# Fitting a nanobody to a bacterial addiction module toxin

A phenylalanine two residues from the end of the chain marked this site on a bacterial addiction module toxin. It sat in a short helix, near an aromatic loop and several strands. All structures and changes in binding described here were predicted by computation, and none was measured.

Target sequence: MYQVKFTSAFKKSYKRIKKRGLEMALLDEVIEKLRLGQTLEEKYRDHELKGNFVGFRECHIKPDWLLIYLIEDDILTLTLADTGSHADLFKM

Starting nanobody: QVQLQESGGGLVQAGGSLRLSCAASGNTSSINFMGWYRQAPGKEREFVAGILDVSTEYADSVKGRFTISRDNAKNTVYLQMNSLKPEDTAVYYCAALVLRLDQTYWGQGTQVTVSS

Co-folded model of the target and the binder:
């Protein structure tokens, strides 16, 4: 079980997506699975990121709805870095 | 700490081009994301372009006209701005995001003015 931490980017994106009327329960379900340390089902296409995001992972809530996150086992922390389509990410 | 230094702004006629640069220094290995933003007088700051992992993203208003690129060896991102319009007039800011620290670093901004 992990302590959940939200970045400023994630908080902004979460509000934006909620205002668009997306089904937030789908995102919340995946976050809860990650918080509990569960392995995500294959449909979420969970994978490691590369380059400047090494250590971070990406999964798909839906095909065009991404969640970027980081698990730090040494401090039992799940960081939610951002969410949304590729076009939504890190628009601050 | 990360420091950002923008350069390349100025005055240009409509239809012209400018190339902005943003050099990062300090703890640059921790940077996850770098991008360009702009703010016109009386308006909120808006996203212009960014590099995410290996892909590039653009605001709809600049697609096809602006190109972002990166020189990893120099920790520098560039914004090539072509076919400039008066509505592109703004202060352009570079930003770098360090996600592990939830820290956003901003440059001082560079003025771009596009005359009719």
């Amino acid at each position: 079980m992990y302590q959940v931490k939200f970045t400023s980017a994630f908080k902004k994106s979460y509000k934006r997506i909620k205002k668009r009327g997306l089904e937030m329960a789908l995102l919340d379900e995946v976050i809860e699975k990650l918080r509990l340390g569960q392995t995500l089902e294959e449909k979420y296409r969970d994978h490691e990121l590369k380059g400047n995001f090494v250590g971070f992972r990406e999964c798909h809530i839906k095909p065009d709805w991404l969640l970027i996150y980081l698990i730090e086992d040494d401090i039992l922390t799940l960081t939610l870095a951002d969410t949304g389509s590729h076009a939504d990410l890190f628009k601050m | 700490q990360v420091q950002l230094q923008e350069s390349g702004g100025g005055l240009v006629q409509a239809g012209g081009s400018l190339r902005l640069s943003c050099a990062a220094s300090g703890n640059t290995s921790s940077i996850n994301f770098m991008g360009w933003y702009r703010q016109a007088p009386g308006k909120e700051r808006e996203f212009v372009a960014g590099i995410l992992d290996v892909s590039t993203e653009y605001a709809d208003s600049v697609k096809g006209r602006f190109t972002i690129s990166r020189d990893n060896a120099k920790n520098t991102v560039y914004l090539q701005m072509n076919s400039l319009k008066p509505e592109d007039t703004a202060v352009y800011y570079c930003a770098a995001l360090v996600l592990r620290l939830d820290q956003t670093y901003w440059g001082q901004g560079t003025q771009v003015t596009v005359s009719s």

Numbering runs sequentially along each chain and follows no antibody scheme. At the start, the binder's F33, L52, L97 and L99 surrounded that phenylalanine, the target's F90. Each mutant carried one swap and was compared with the incumbent, the best design so far.

## The target's tail and first helix

In the F33Y mutant, predicted recognition of the target was poorer. In the binder's CDR1, F33 had rested against the target's F90, whereas tyrosine lay against F53 and M92. The binder's F47 and E57 picked up F90, but L97 and L99 lost it. The added hydroxyl found no hydrogen bond, which may have made it costly to accommodate.

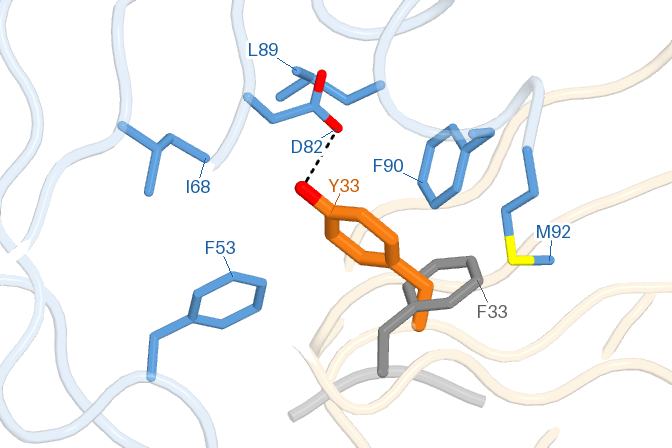
F33Y near the target's F53, F90 and M92, with the old side chain gray, the new one orange and target residues blue, as in all close-ups. Throughout, dashed lines are the polar contacts of just the one model drawn; some don't hold up in repeat predictions, and the text doesn't count them.

The prediction for D102N was a major setback. D102, in the binder's CDR3, had touched the target's T7 and hydrogen-bonded to both the backbone and side chain of S8. With asparagine, no reliable complex emerged. S8 begins a helix, where backbone NH groups welcome a negative charge, so a neutral amide was plausibly a poor substitute.

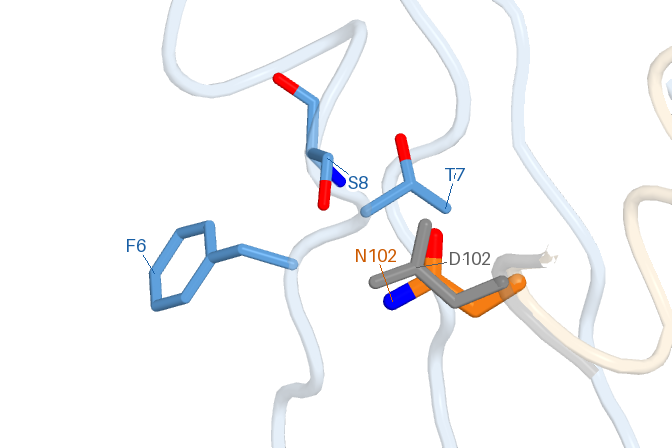
D102N overlaid on the earlier design's pose, beside the target's F6, T7 and S8.

The modelled grip of the F33K mutant tightened greatly. Lysine gave up phenylalanine's contact with the target's F90, but formed a salt bridge with D82, hydrogen-bonded to the backbones of L89 and K91, and lay against L89 and M92. Its amine appeared to suit a cluster of oxygens that an aromatic ring could not satisfy. The binder's F47 and S55 now met F90, while Y37 moved its hydrogen bond from the backbone of F90 to that of M92. This mutant became the incumbent.

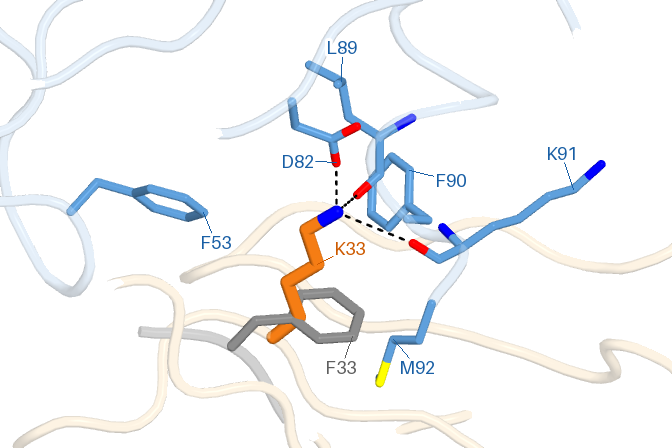
F33K among the target's F53, D82, L89, F90, K91 and M92.

## CDR2 and the polar contacts

The T56I mutant's predicted engagement with the target faded sharply. At this CDR2 position, threonine and isoleucine alike only grazed the target's F90. New hydrogen bonds appeared elsewhere, from the binder's I31 to the target's N52 and from R100 to V54, so the contacts did not explain the decline.

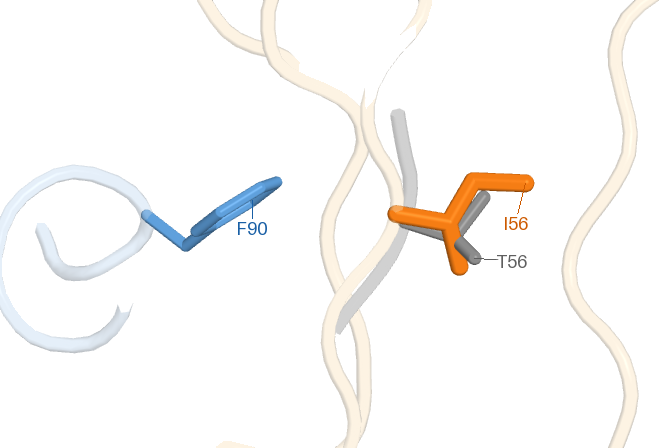
T56I near the target's F90.

In the S55K mutant, computed recognition was essentially intact. Lysine leaned on the target's F90 as serine had, and its charge found no partner. The binder's R100 gained a hydrogen bond to the backbone of the target's V54, without evident benefit. The incumbent kept S55.

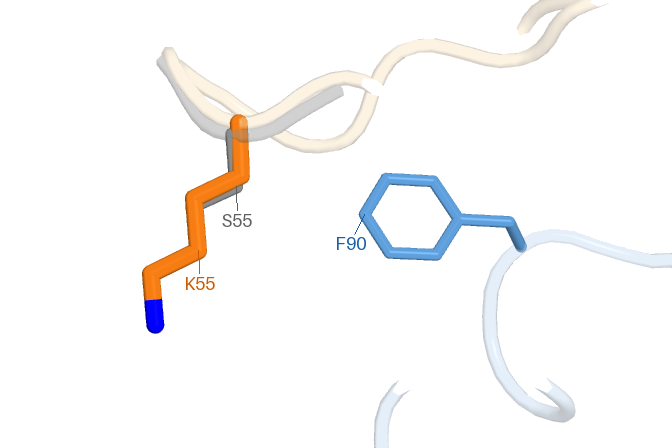
S55K against the target's F90.

For D102E, the forecast was a severe setback. The binder's aspartate had fitted against the target's T7 and S8, but glutamate yielded no dependable pose. Since it kept the charge and added a methylene, this result and D102N together suggested that the helix start needed both a carboxylate and a short reach.

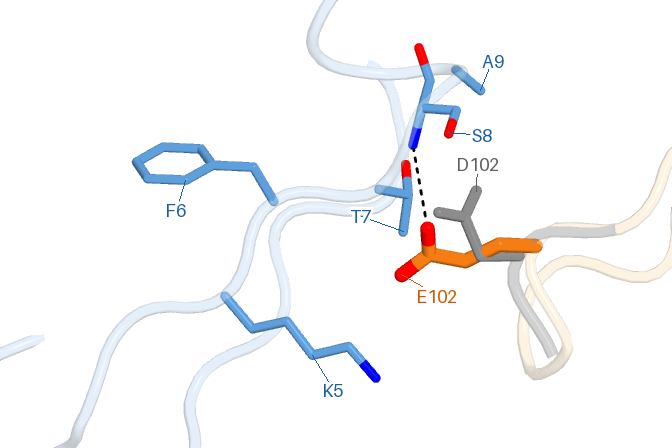
D102E beside the target's K5, F6, T7, S8 and A9.

The predicted grip of the K33R mutant loosened greatly. Arginine preserved the binder's positive charge, yet the complex could not be modelled with confidence. Its broad, flat guanidinium probably did not fit where lysine's compact amine had joined the target's D82 to the backbones of L89 and K91.

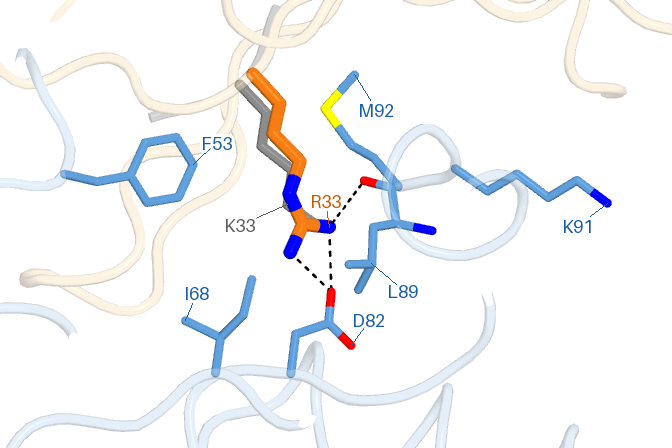
K33R near the target's F53, D82, L89, K91 and M92.

The S55A mutant's engagement was expected to remain steady, and the incumbent stayed. Alanine retained serine's contact with the target's F90. With lysine also tolerated, the binder's position 55 seemed to need neither a hydroxyl nor a particular length.

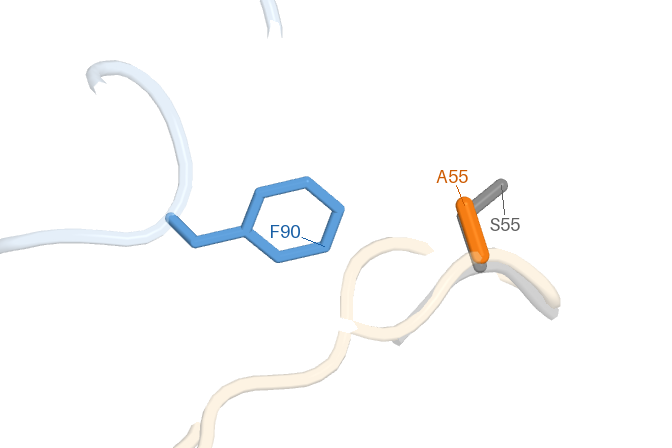
S55A against the target's F90.

## Around the target's aromatic residues

In the G50Q mutant, predicted recognition was far poorer. G50, in the binder's CDR2, had only brushed the target's F90, and glutamine left no credible bound arrangement. A glycine with little contact can still matter, and this one may have left room for the target's tail.

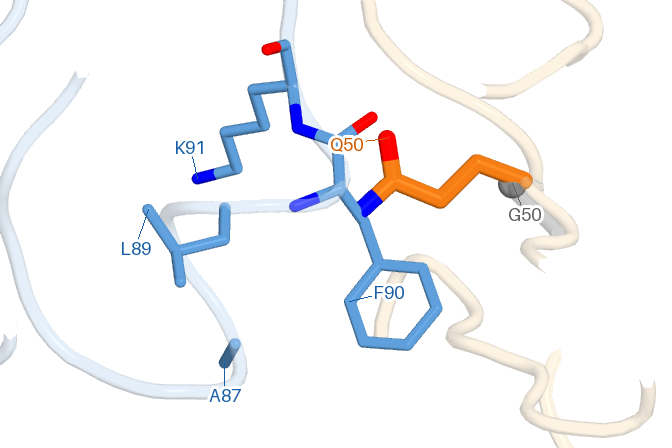
G50Q overlaid on the earlier design's pose, near the target's A87, L89, F90 and K91.

The computed verdict on L99R was a large setback. L99, in the binder's CDR3, had nestled against the target's F53, F56 and A81. Arginine gave no trustworthy pose, plausibly because it brought a strongly hydrated charge into a nonpolar patch.

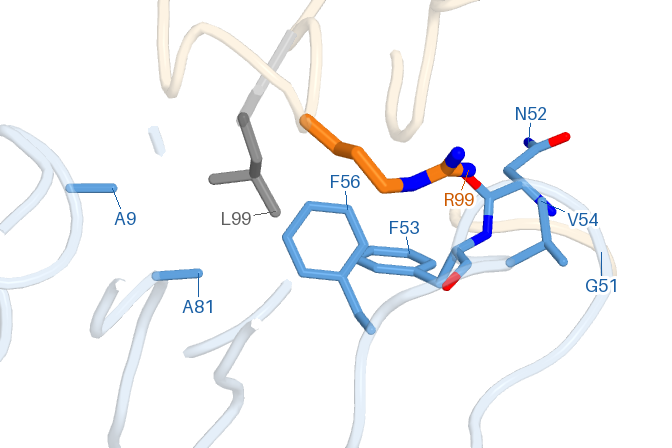
L99R overlaid on the earlier design's pose, near the target's F53, F56 and A81.

The modelled grip of the L97K mutant loosened. In the binder's CDR3, leucine had packed against the target's M92, while lysine merely skimmed S8, A9 and M92. The binder's Y37 gained contact with M92, but R100 lost the target's F56. Trading hydrophobic contact for an unpaired charge was the likely cost.

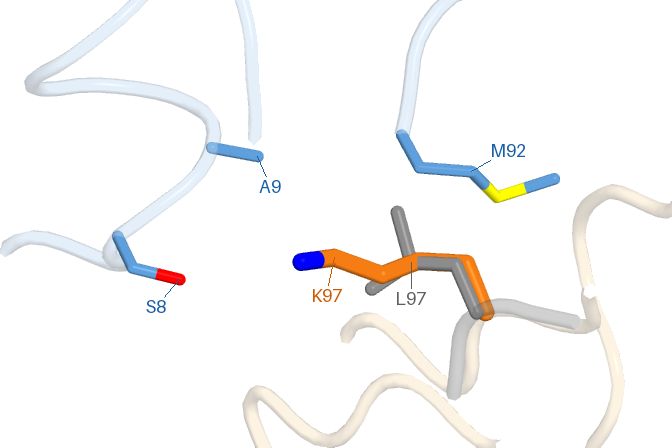
L97K near the target's S8, A9 and M92.

The G50K mutant's predicted engagement fell away steeply. Like glutamine, lysine in place of the binder's glycine produced no convincing complex. That a neutral and a charged side chain fared alike pointed to crowding near the target's F90, although smaller replacements were not tried.

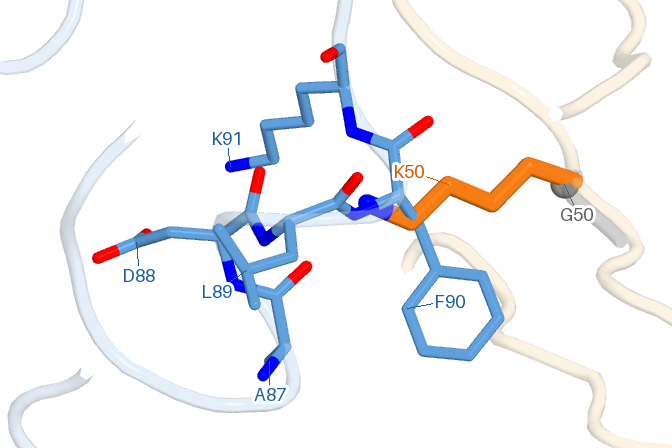
G50K overlaid on the earlier design's pose, near the target's A87, L89, F90 and K91.

In the L99H mutant, computed recognition was much poorer. Histidine reached the same target residues as leucine, F53, F56 and A81, and the binder's I31 gained a backbone hydrogen bond to the target's N52. Contacts alone did not account for the drop, but burying polar ring nitrogens without partners could have.

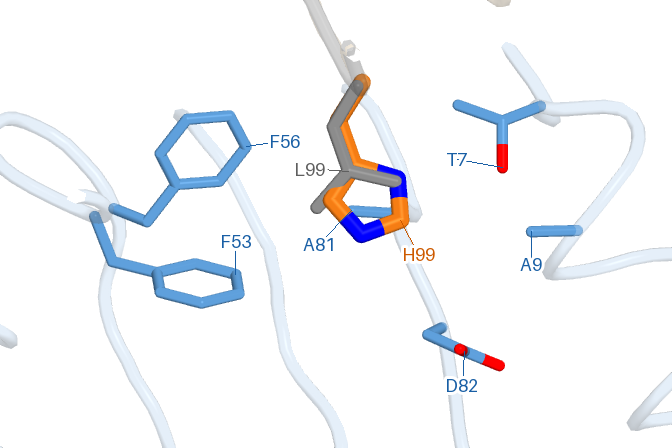
L99H near the target's F53, F56, A81 and D82.

The prediction for L99F was an improvement. Phenylalanine kept leucine's contacts with the target's F53, F56 and A81 and extended to D82. A larger nonpolar ring probably filled the patch more completely, and the contrast with histidine suggested that aromaticity alone was insufficient. This mutant, carrying K33 and F99, became the incumbent.

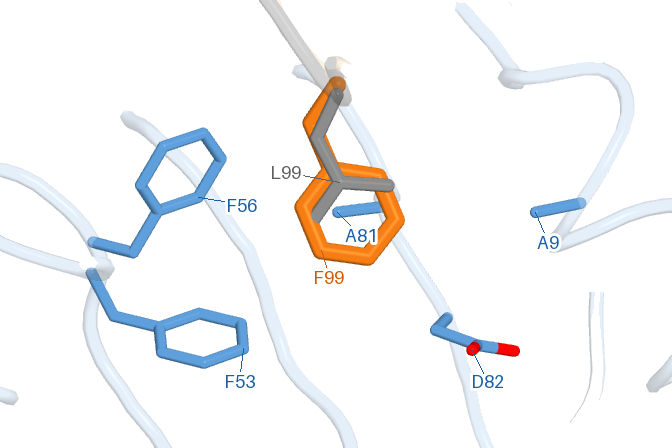
L99F among the target's A9, F53, F56, A81 and D82.

## The margins of the tail

The modelled grip of the A95G mutant neither tightened nor loosened appreciably. Removing this methyl group from the base of the binder's CDR3 left only a faint touch on the target's M92. The binder's Y37 gained contact with M92, perhaps compensating. The incumbent kept A95.

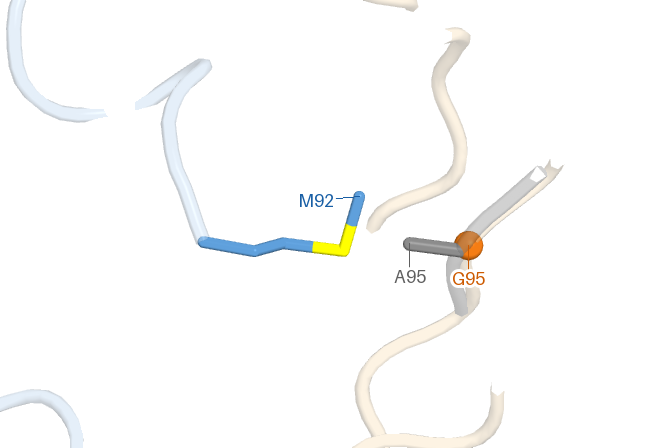
A95G near the target's M92.

The T56P mutant's engagement was predicted to fade. Proline, like threonine, scarcely reached the target's F90. The binder's R70 gained a hydrogen bond to the target's N52, but S55 lost F90 and T104 lost M92. Proline may have distorted CDR2. Since isoleucine also fared poorly, threonine's hydroxyl may have helped support the loop.

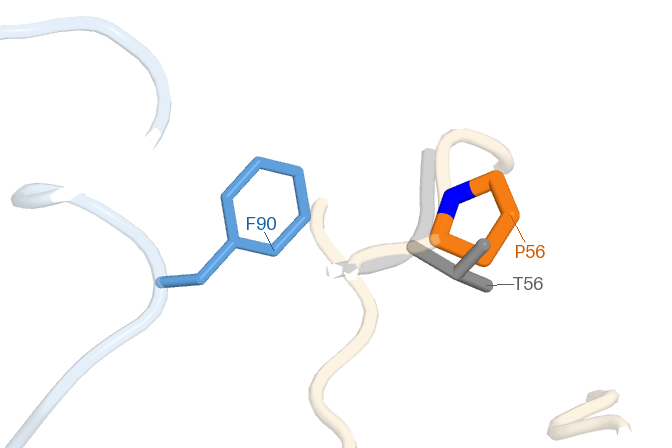
T56P near the target's F90.

## The whole interface

The best design overall combined F33K and L99F. It had a confidently modelled interface and was predicted to bind far better than the starting nanobody.

Final sequence: QVQLQESGGGLVQAGGSLRLSCAASGNTSSINKMGWYRQAPGKEREFVAGILDVSTEYADSVKGRFTISRDNAKNTVYLQMNSLKPEDTAVYYCAALVFRLDQTYWGQGTQVTVSS

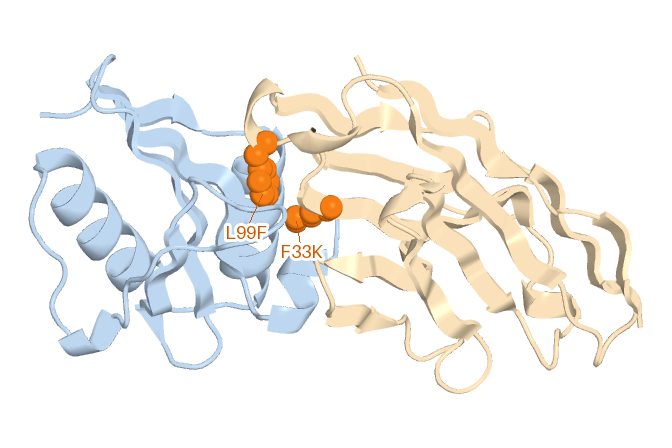
The final complex, with the target pale blue, the binder pale orange and the side chains of the F33K and L99F swaps as orange spheres.

The predictions favored three main anchors on the binder. These were lysine at 33 for the target's D82 and tail backbone, a large nonpolar ring at 99 for F53, F56 and A81, and aspartate at 102 for the helix start at S8. Around them, the binder's L97 covered the target's M92, while F47 and L52, which were never varied, lay against F90. Glycine at 50 and threonine at 56 were worth keeping despite their minimal contact, whereas 55 and 95 tolerated the swaps tried.

The predictions argued against long side chains at the binder's position 50, polar or charged ones at 99, lysine at 97, and isoleucine or proline at 56. They also disfavored the seemingly conservative swaps K33R, D102N and D102E, suggesting that this target wanted charge delivered with a particular shape and reach.